Client: The target is a GCN5-related N-acetyltransferase from Rhodomicrobium, possibly one domain of it. The site spans helices, strands and loops, mixing hydrophobic and polar residues.

Target sequence: MTASPHGPFENLRHDLGDALILRPLKPEHAKALGAAMAEIPPWSVVNWSAPSIAASLQREVPALKRFEVLQDGRLAGIVAIQNPFLHGPYLQLFCVLPEFQGRGLGHRLLQWMEDEAHKGGARQLWLCVSTFNTRAEALYRRFGFEQAGLFDKLAIDESDEIFMRKRLF

Starting nanobody: QVKLEESGGGLVQAGGSLRLSCAASGRTSRIFAMGWFRQTPGKERELVAAILMKLGFTHYADSVKGRFTISRDNAKSTVYLQMNSLKPEDTAVYYCAAVRRFLGYDYWGPGTQVTVSS

Predicted starting complex, target first:
Amino acid sequence: MTASPHGPFENLRHDLGDALILRPLKPEHAKALGAAMAEIPPWSVVNWSAPSIAASLQREVPALKRFEVLQDGRLAGIVAIQNPFLHGPYLQLFCVLPEFQGRGLGHRLLQWMEDEAHKGGARQLWLCVSTFNTRAEALYRRFGFEQAGLFDKLAIDESDEIFMRKRLF
Amino acid sequence: QVKLEESGGGLVQAGGSLRLSCAASGRTSRIFAMGWFRQTPGKERELVAAILMKLGFTHYADSVKGRFTISRDNAKSTVYLQMNSLKPEDTAVYYCAAVRRFLGYDYWGPGTQVTVSS
């Protein structure tokens, strides 16, 4: 029998250094995140409204953990992890707000996901990226994700979703 | 926009088998994955098995690996859970759930009771 007080993605605070903090999403921040996310890809392209995004962030979903990202005490984004998923966690939601883009936060957040997954013994990481979101796809490929499959027209009729995997062992 | 309905639950003796079905209706082309969760009173729902609808990749909880098999019939928008070598600890309400892009498991069926007697 194994008890895991240090289970992956279970800490109430993840300190990534340089004033970058992840902590469980506070419900009162869902509205502000929804408004900001509605204005950036992929949400702006798939036409999700700010209220719909905010509502989705407040919904309890089994095995989904949502973290707000703080940089210098300011809300900088959100990461959501579905774990378990196909023998490793799935990056369900990944957003760095525009003011905080271009600072390498995306890479640091992906490294955090990998480090937590490794602690949990996961063999791989999973995500999807929309084919129109070429900047995000480039980041994921530089981080070592490779295409594992393609979902045609999964979110909207005008684009596809690339299913990607990074093997850890 | 997606509706899920389970069938096939019931009472079975330990060592027996049941086959659960989950039919999806509505805009099923947007479904990324479907899965089965189970829940006993006082506990959170736990993932039992999942399948990516178009790609066919599967996942099983360790507690059911080798005994349960998830499969799909995309033409019928239906997933199945074949449960063999059932044990009393498999007793639970079994829920079918579906994942859309960006939402996680956001569609759920009403659940079907599986009871395994010794």
């Amino acid at each position: 029998m194994t008890a895991s007080p240090h289970g992956p993605f279970e800490n109430l605070r993840h300190d990534l250094g340089d004033a970058l903090i992840l902590r469980p999403l506070k419900p009162e921040h869902a509205k502000a995140l929804g408004a900001a996310m509605a204005e950036i890809p992929p949400w702006s392209v798939v036409n999700w409204s700010a209220p719909s995004i905010a509502a989705s962030l407040q919904r309890e979903v089994p095995a989904l953990k949502r973290f707000e990202v703080l940089q210098d005490g300011r809300l900088a984004g959100i990461v959501a992890i579905q774990n378990p998923f196909l023998h490793g966690p799935y990056l369900q939601l990944f957003c760095v707000l525009p003011e905080f883009q271009g600072r390498g936060l995306g890479h640091r957040l992906l490294q955090w996901m990998e480090d937590e997954a490794h602690k949990g013994g996961a063999r791989q990481l999973w995500l999807c990226v929309s084919t129109f979101n070429t900047r995000a796809e480039a980041l994921y490929r530089r981080f070592g994700f490779e295409q594992a499959g393609l979902f045609d027209k999964l979110a909207i009729d005008e684009s596809d979703e690339i299913f990607m995997r990074k093997r850890l062992f | 926009q997606v509706k899920l309905e389970e069938s096939g639950g019931g009472l079975v003796q330990a060592g027996g088998s049941l086959r659960l079905s989950c039919a999806a209706s509505g805009r099923t082309s947007r479904i990324f994955a479907m899965g089965w969760f189970r829940q006993t009173p006082g506990k959170e729902r736990e993932l039992v098995a999942a399948i990516l609808m178009k790609l066919g990749f599967t996942h099983y909880a360790d507690s059911v690996k080798g005994r349960f098999t998830i499969s799909r019939d995309n033409a019928k928008s239906t997933v199945y859970l074949q449960m063999n070598s059932l044990k009393p600890e498999d007793t639970a309400v079994y829920y079918c759930a579906a994942v859309r892009r960006f939402l996680g498991y956001d569609y759920w069926g009403p659940g079907t009771q599986v009871t395994v007697s010794s």

How should I read the comparisons?

Consultant: All structures and binding effects are computed, with no experimental measurement behind them. Each candidate is compared with the parent, the best design so far. Numbering is sequential along each chain, with no antibody scheme.

Client: What does S29G/R30L/Y105W do?

Consultant: Predicted affinity falls. In CDR1, binder Arg30 forms a salt bridge with target Asp157, hydrogen-bonds to the Lys153 backbone and rests against Ala155 and Ile156. Leucine only grazes that loop, while binder position 29 stays peripheral. Binder Trp105 adds a backbone hydrogen bond to target Gln82 and contact with Phe85, and other contacts shift. Losing arginine plausibly outweighs the gains, though this candidate cannot isolate it.

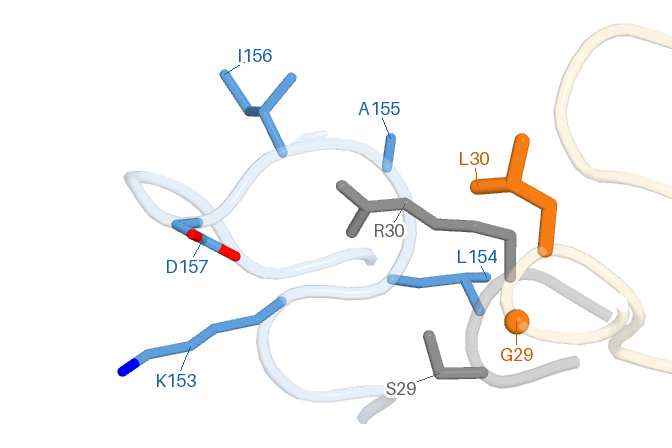
R30L and S29G beside target Lys153 through Asp157, with old side chains gray, new ones orange and target residues blue. Throughout, dashed lines are the polar contacts of just the one model drawn; a bond that most other predictions lack is treated as absent in the text.

Client: How about L52I/L55F/Y105D?

Consultant: Predicted affinity is about unchanged, so the parent stays. In CDR2, binder Ile52 keeps target Phe151 and trades Phe163 for Phe85 and Leu86. Binder Phe55 retains leucine's contacts and adds target Leu150. Binder Asp105 leaves target Gln82 for a salt bridge with Arg59, and CDR3 gains one backbone hydrogen bond while losing another. The hydrophobic patch seems to accept some reshaping, although gains and losses may cancel.

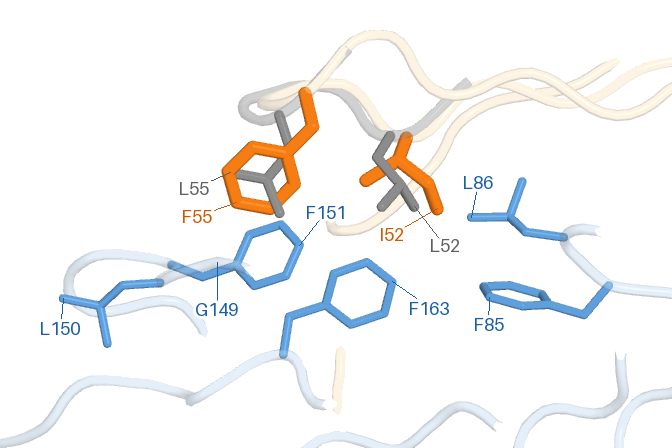
L55F and L52I among target Phe85, Leu86, Leu150, Phe151 and Phe163.

Client: And R30I/I31V/F32W?

Consultant: The calculation strongly disfavors it and yields no reliable binding arrangement. In the parent, binder Phe32 nestles among target Tyr90, Cys128, Phe151 and Leu154, whereas binder Ile31 hardly reaches the target. Tryptophan may be too bulky for that pocket, and isoleucine cannot reproduce Arg30's polar bonds.

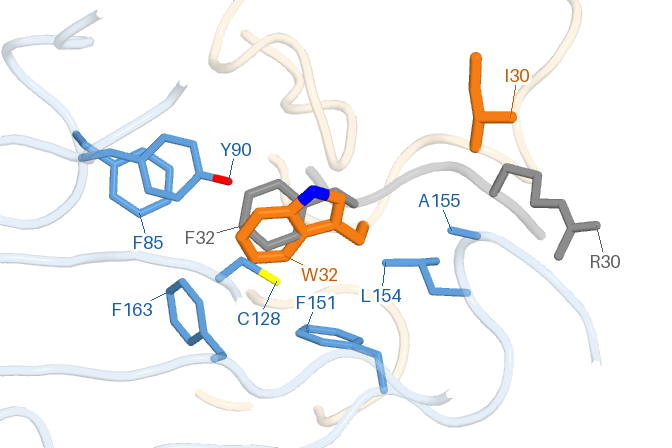
F32W and R30I with target Tyr90, Cys128, Phe151, Leu154 and Ala155.

Client: What happens with F32Y alone?

Consultant: It is a much poorer predicted binder. Binder Tyr32 gains a hydrogen bond to target Tyr90 and keeps most of phenylalanine's packing, but loses Cys128. That modest change hardly explains so large a drop. Perhaps burying a hydroxyl here costs more than one hydrogen bond repays.

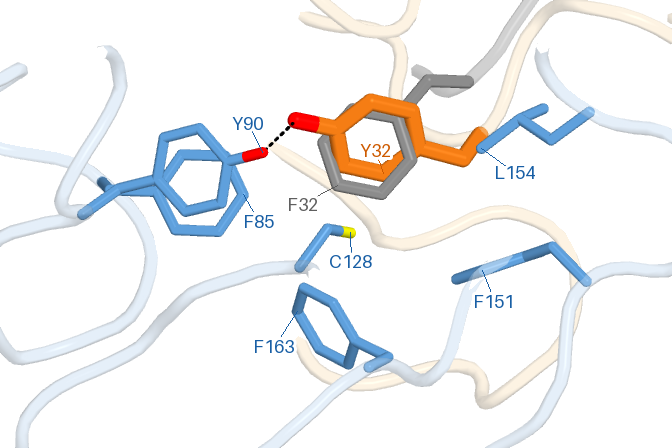
F32Y surrounded by target Tyr90, Cys128, Phe151 and Leu154.

Client: Where does L52V/F57L/L103P land?

Consultant: It is disfavored by the calculation. Binder Phe57 covers target Leu86, Trp126 and Phe163, but leucine reaches only Leu86. Binder Val52 also loses target Phe163, while picking up Leu86. In CDR3, Pro103 keeps target Trp48, but neighboring Phe102 loses its backbone hydrogen bond to target Gln92. Thinner packing and proline's backbone constraint could both contribute.

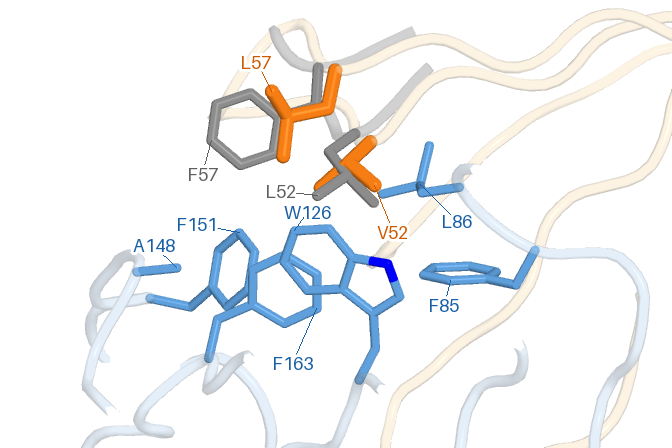
L52V and F57L near target Leu86, Trp126, Phe151 and Phe163.

Client: What is the prediction for F32G/L52K/F57M?

Consultant: Predicted affinity falls sharply, and the nanobody cannot be placed with confidence. The binder loses the rings of Phe32 and Phe57, and gains a charge where Leu52 meets target Phe151 and Phe163. Any of these could undermine the hydrophobic interface.

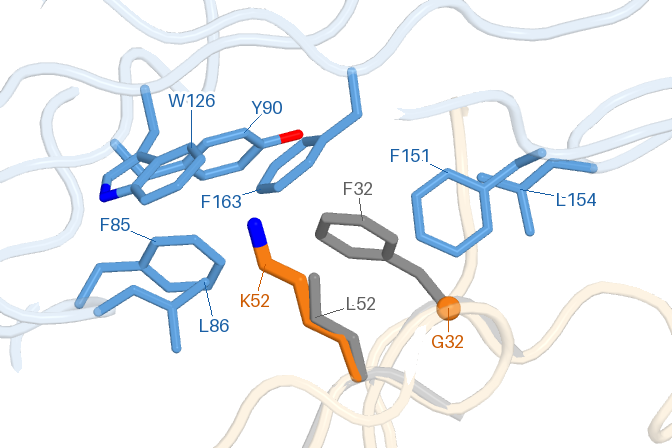
L52K and F32G laid onto the parent's pose, with target Tyr90, Phe151, Leu154 and Phe163.

Client: And F32D/T58S/F102D?

Consultant: This candidate is heavily disfavored by the calculation, with no dependable model of the complex. The parent's Phe102 lies against target Pro42, Val46, Trp48 and Ala155, while its Thr58 is marginal. Aspartates at binder positions 32 and 102 would put small, charged groups in largely nonpolar surroundings, probably at a high cost in lost packing and hydration.

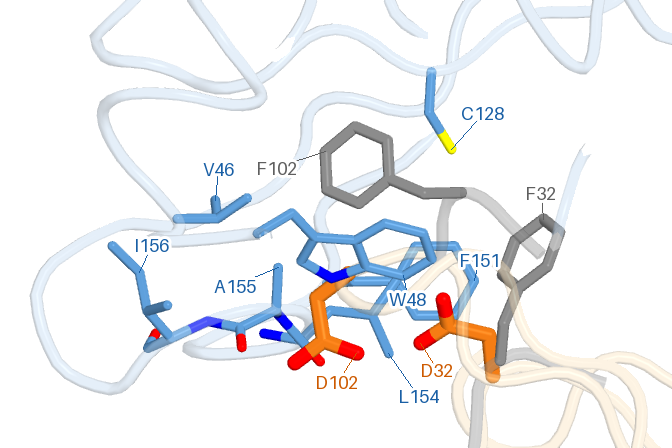
F102D and F32D laid onto the parent's pose, with target Val46, Trp48, Cys128 and Phe151.

Client: How does S29N/K54R/L103F compare?

Consultant: Predicted affinity rises, and this becomes the parent. The contacts do not show why. Binder Asn29 still just brushes target Leu154. Binder Arg54, like lysine, touches target Phe151 and holds Asp152 through a salt bridge and a backbone hydrogen bond. Binder Phe103, like leucine, meets target Trp48. An aromatic ring may suit that tryptophan better, but no single mutation can take the credit.

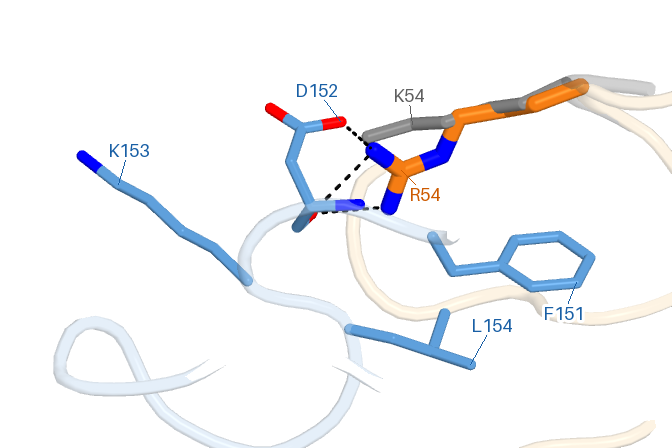
K54R beside target Phe151, Asp152, Lys153 and Leu154.

Client: On that parent, what does R30E/H59F/F103S do?

Consultant: It gives a poorer predicted binder. Binder Glu30 loses arginine's bonds and brings negative charge toward target Asp157. In CDR2, Phe59 preserves histidine's packing but cannot make its hydrogen bonds to the backbone of target Phe85 and His87. Binder Ser103 scarcely reaches target Trp48. All three losses may matter.

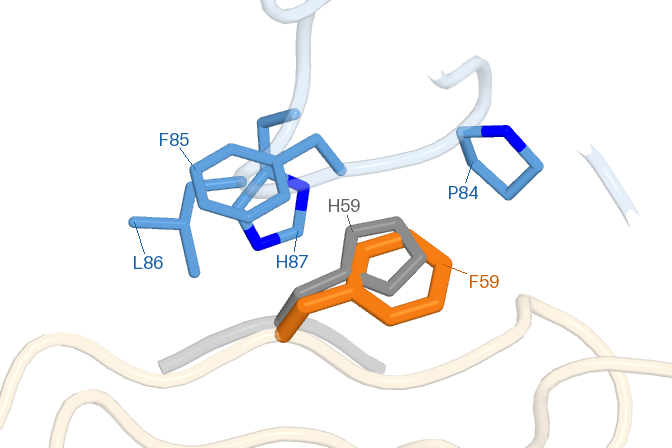
H59F against target Pro84, Phe85, Leu86 and His87.

Client: What about R30I by itself?

Consultant: The calculation disfavors it. Binder Ile30 only skims target Leu154, giving up the Asp157 salt bridge, the Lys153 backbone bond and contact with Ala155 and Ile156. This isolates position 30, and suggests that the target loop rewards arginine's reach, charge and hydrogen-bond donors.

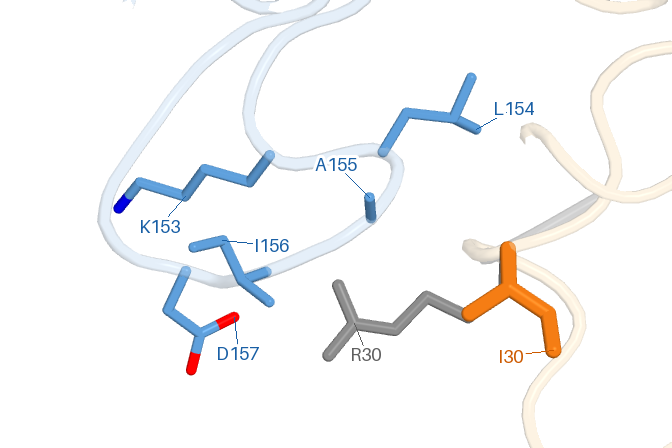
R30I alongside target Lys153 through Asp157.

Client: And F57Y?

Consultant: Predicted affinity holds roughly level, and the mutation is not kept. Binder Tyr57 retains target Leu86 and Phe163, loses Trp126 and hydrogen-bonds to the Ala148 backbone. It looks like an even exchange of packing for a polar bond.

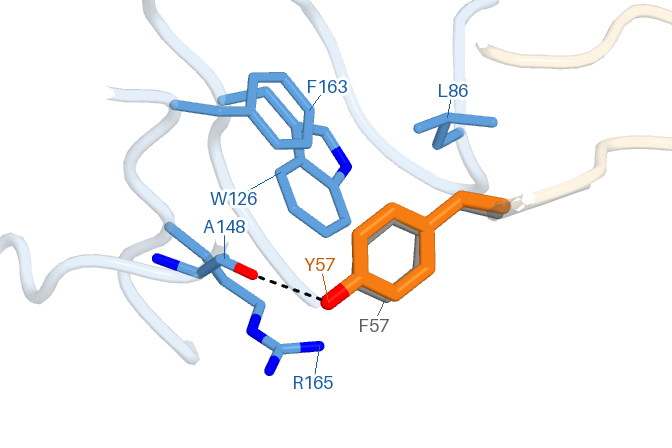
F57Y with target Leu86, Trp126, Ala148 and Phe163.

Client: What comes of V99Q?

Consultant: It is a far better predicted binder and becomes the parent. In CDR3, Val99 makes no lasting target contact, whereas the longer glutamine hydrogen-bonds to target Gln82. Amides can both donate and accept hydrogen bonds, so the pairing is a likely source of the gain. It comes despite binder Arg54 losing its salt bridge to target Asp152, and binder Tyr105 losing contact with Gln82.

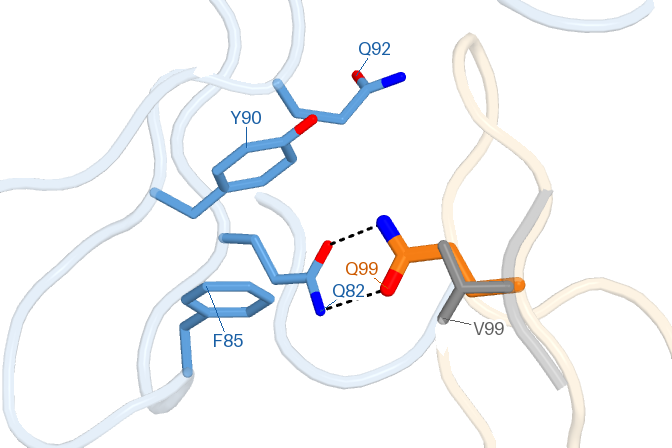
V99Q near target Gln82, Phe85, Tyr90 and Gln92.

Client: How does D106V fare?

Consultant: The calculation has no clear preference, so the parent keeps Asp106. This CDR3 residue's salt bridge with target Arg59 gives way to packing and a backbone hydrogen bond with the same arginine. Binder Arg54 also regains its salt bridge to target Asp152. The negative charge therefore seems replaceable.

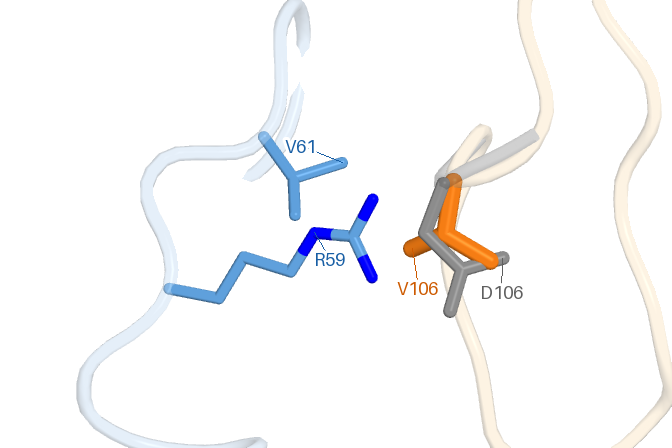
D106V beside target Arg59 and Val61.

Client: What about Q99K/R100G/F103G?

Consultant: Predicted affinity falls steeply, and no trustworthy pose emerges. The binder gives up the glutamine bonded to target Gln82 and the ring lying against target Trp48 and Ser56. Binder Arg100 has no stable target contact, but two new glycines may leave CDR3 too flexible.

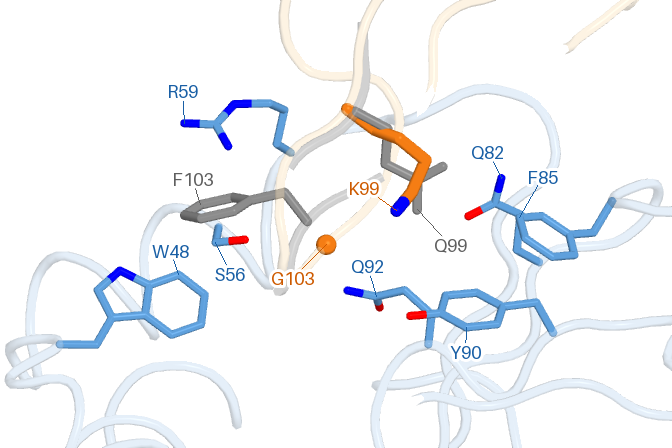
Q99K and F103G laid onto the parent's pose, with target Trp48, Ser56 and Gln82.

Client: And R30A/T58H/R101S?

Consultant: It is strongly disfavored by the calculation. In CDR3, Arg101 forms a salt bridge with target Glu161, hydrogen-bonds to the Cys128 backbone and lies along Leu154 and Ala155. Serine keeps only Leu154. Binder Ala30 also loses arginine's bonds, while position 58 stays marginal. Removing both arginines probably explains the drop, though their shares cannot be separated.

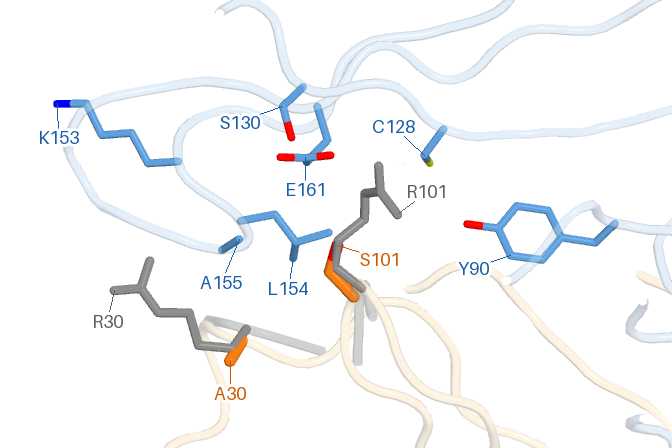
R101S and R30A with target Cys128, Lys153, Leu154, Ala155 and Glu161.

Client: Which design is best overall?

Consultant: The one carrying S29N/K54R/V99Q/L103F. It is a far better predicted binder than the start, with a confidently modelled interface.

Final sequence: QVKLEESGGGLVQAGGSLRLSCAASGRTNRIFAMGWFRQTPGKERELVAAILMRLGFTHYADSVKGRFTISRDNAKSTVYLQMNSLKPEDTAVYYCAAQRRFFGYDYWGPGTQVTVSS

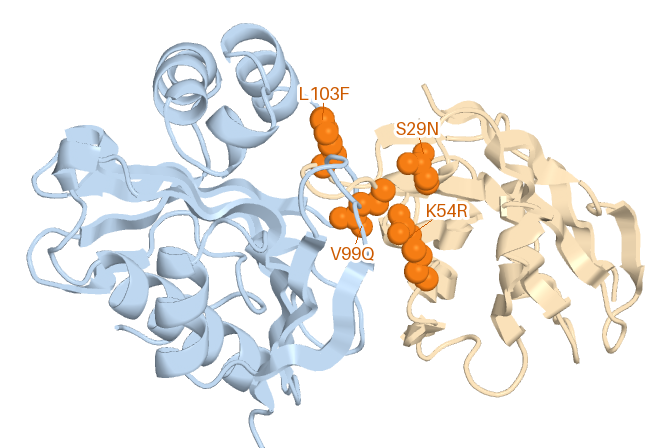
The whole final complex, with the target pale blue, the binder pale orange and side chains that differ from the start as orange spheres.

Client: So what does this target want from a binder?

Consultant: The predictions favor close hydrophobic packing supported by specific polar bonds. For packing, they favor binder Phe32 in the pocket around target Tyr90 and Phe151, and binder Phe102 with a large hydrophobic residue at 103 against target Trp48. In CDR2, they favor hydrophobic side chains at 52 and 55 and an aromatic ring at 57, covering target Leu86, Phe151 and Phe163.

The favored polar pairs are binder Gln99 with target Gln82, binder Arg30 with target Asp157, binder Arg101 with target Glu161, and binder His59 and Arg54 with the target backbone. Single mutations support Phe32, Arg30 and Gln99 most directly, and indicate that tyrosine at 57 and valine at 106 are tolerated. The rest is inferred from combined mutations and modelled contacts.

The predictions argue against adding even a hydroxyl at binder position 32, placing charges on the hydrophobic patches, shrinking the aromatic side chains that cover them, or removing the arginines at 30 and 101.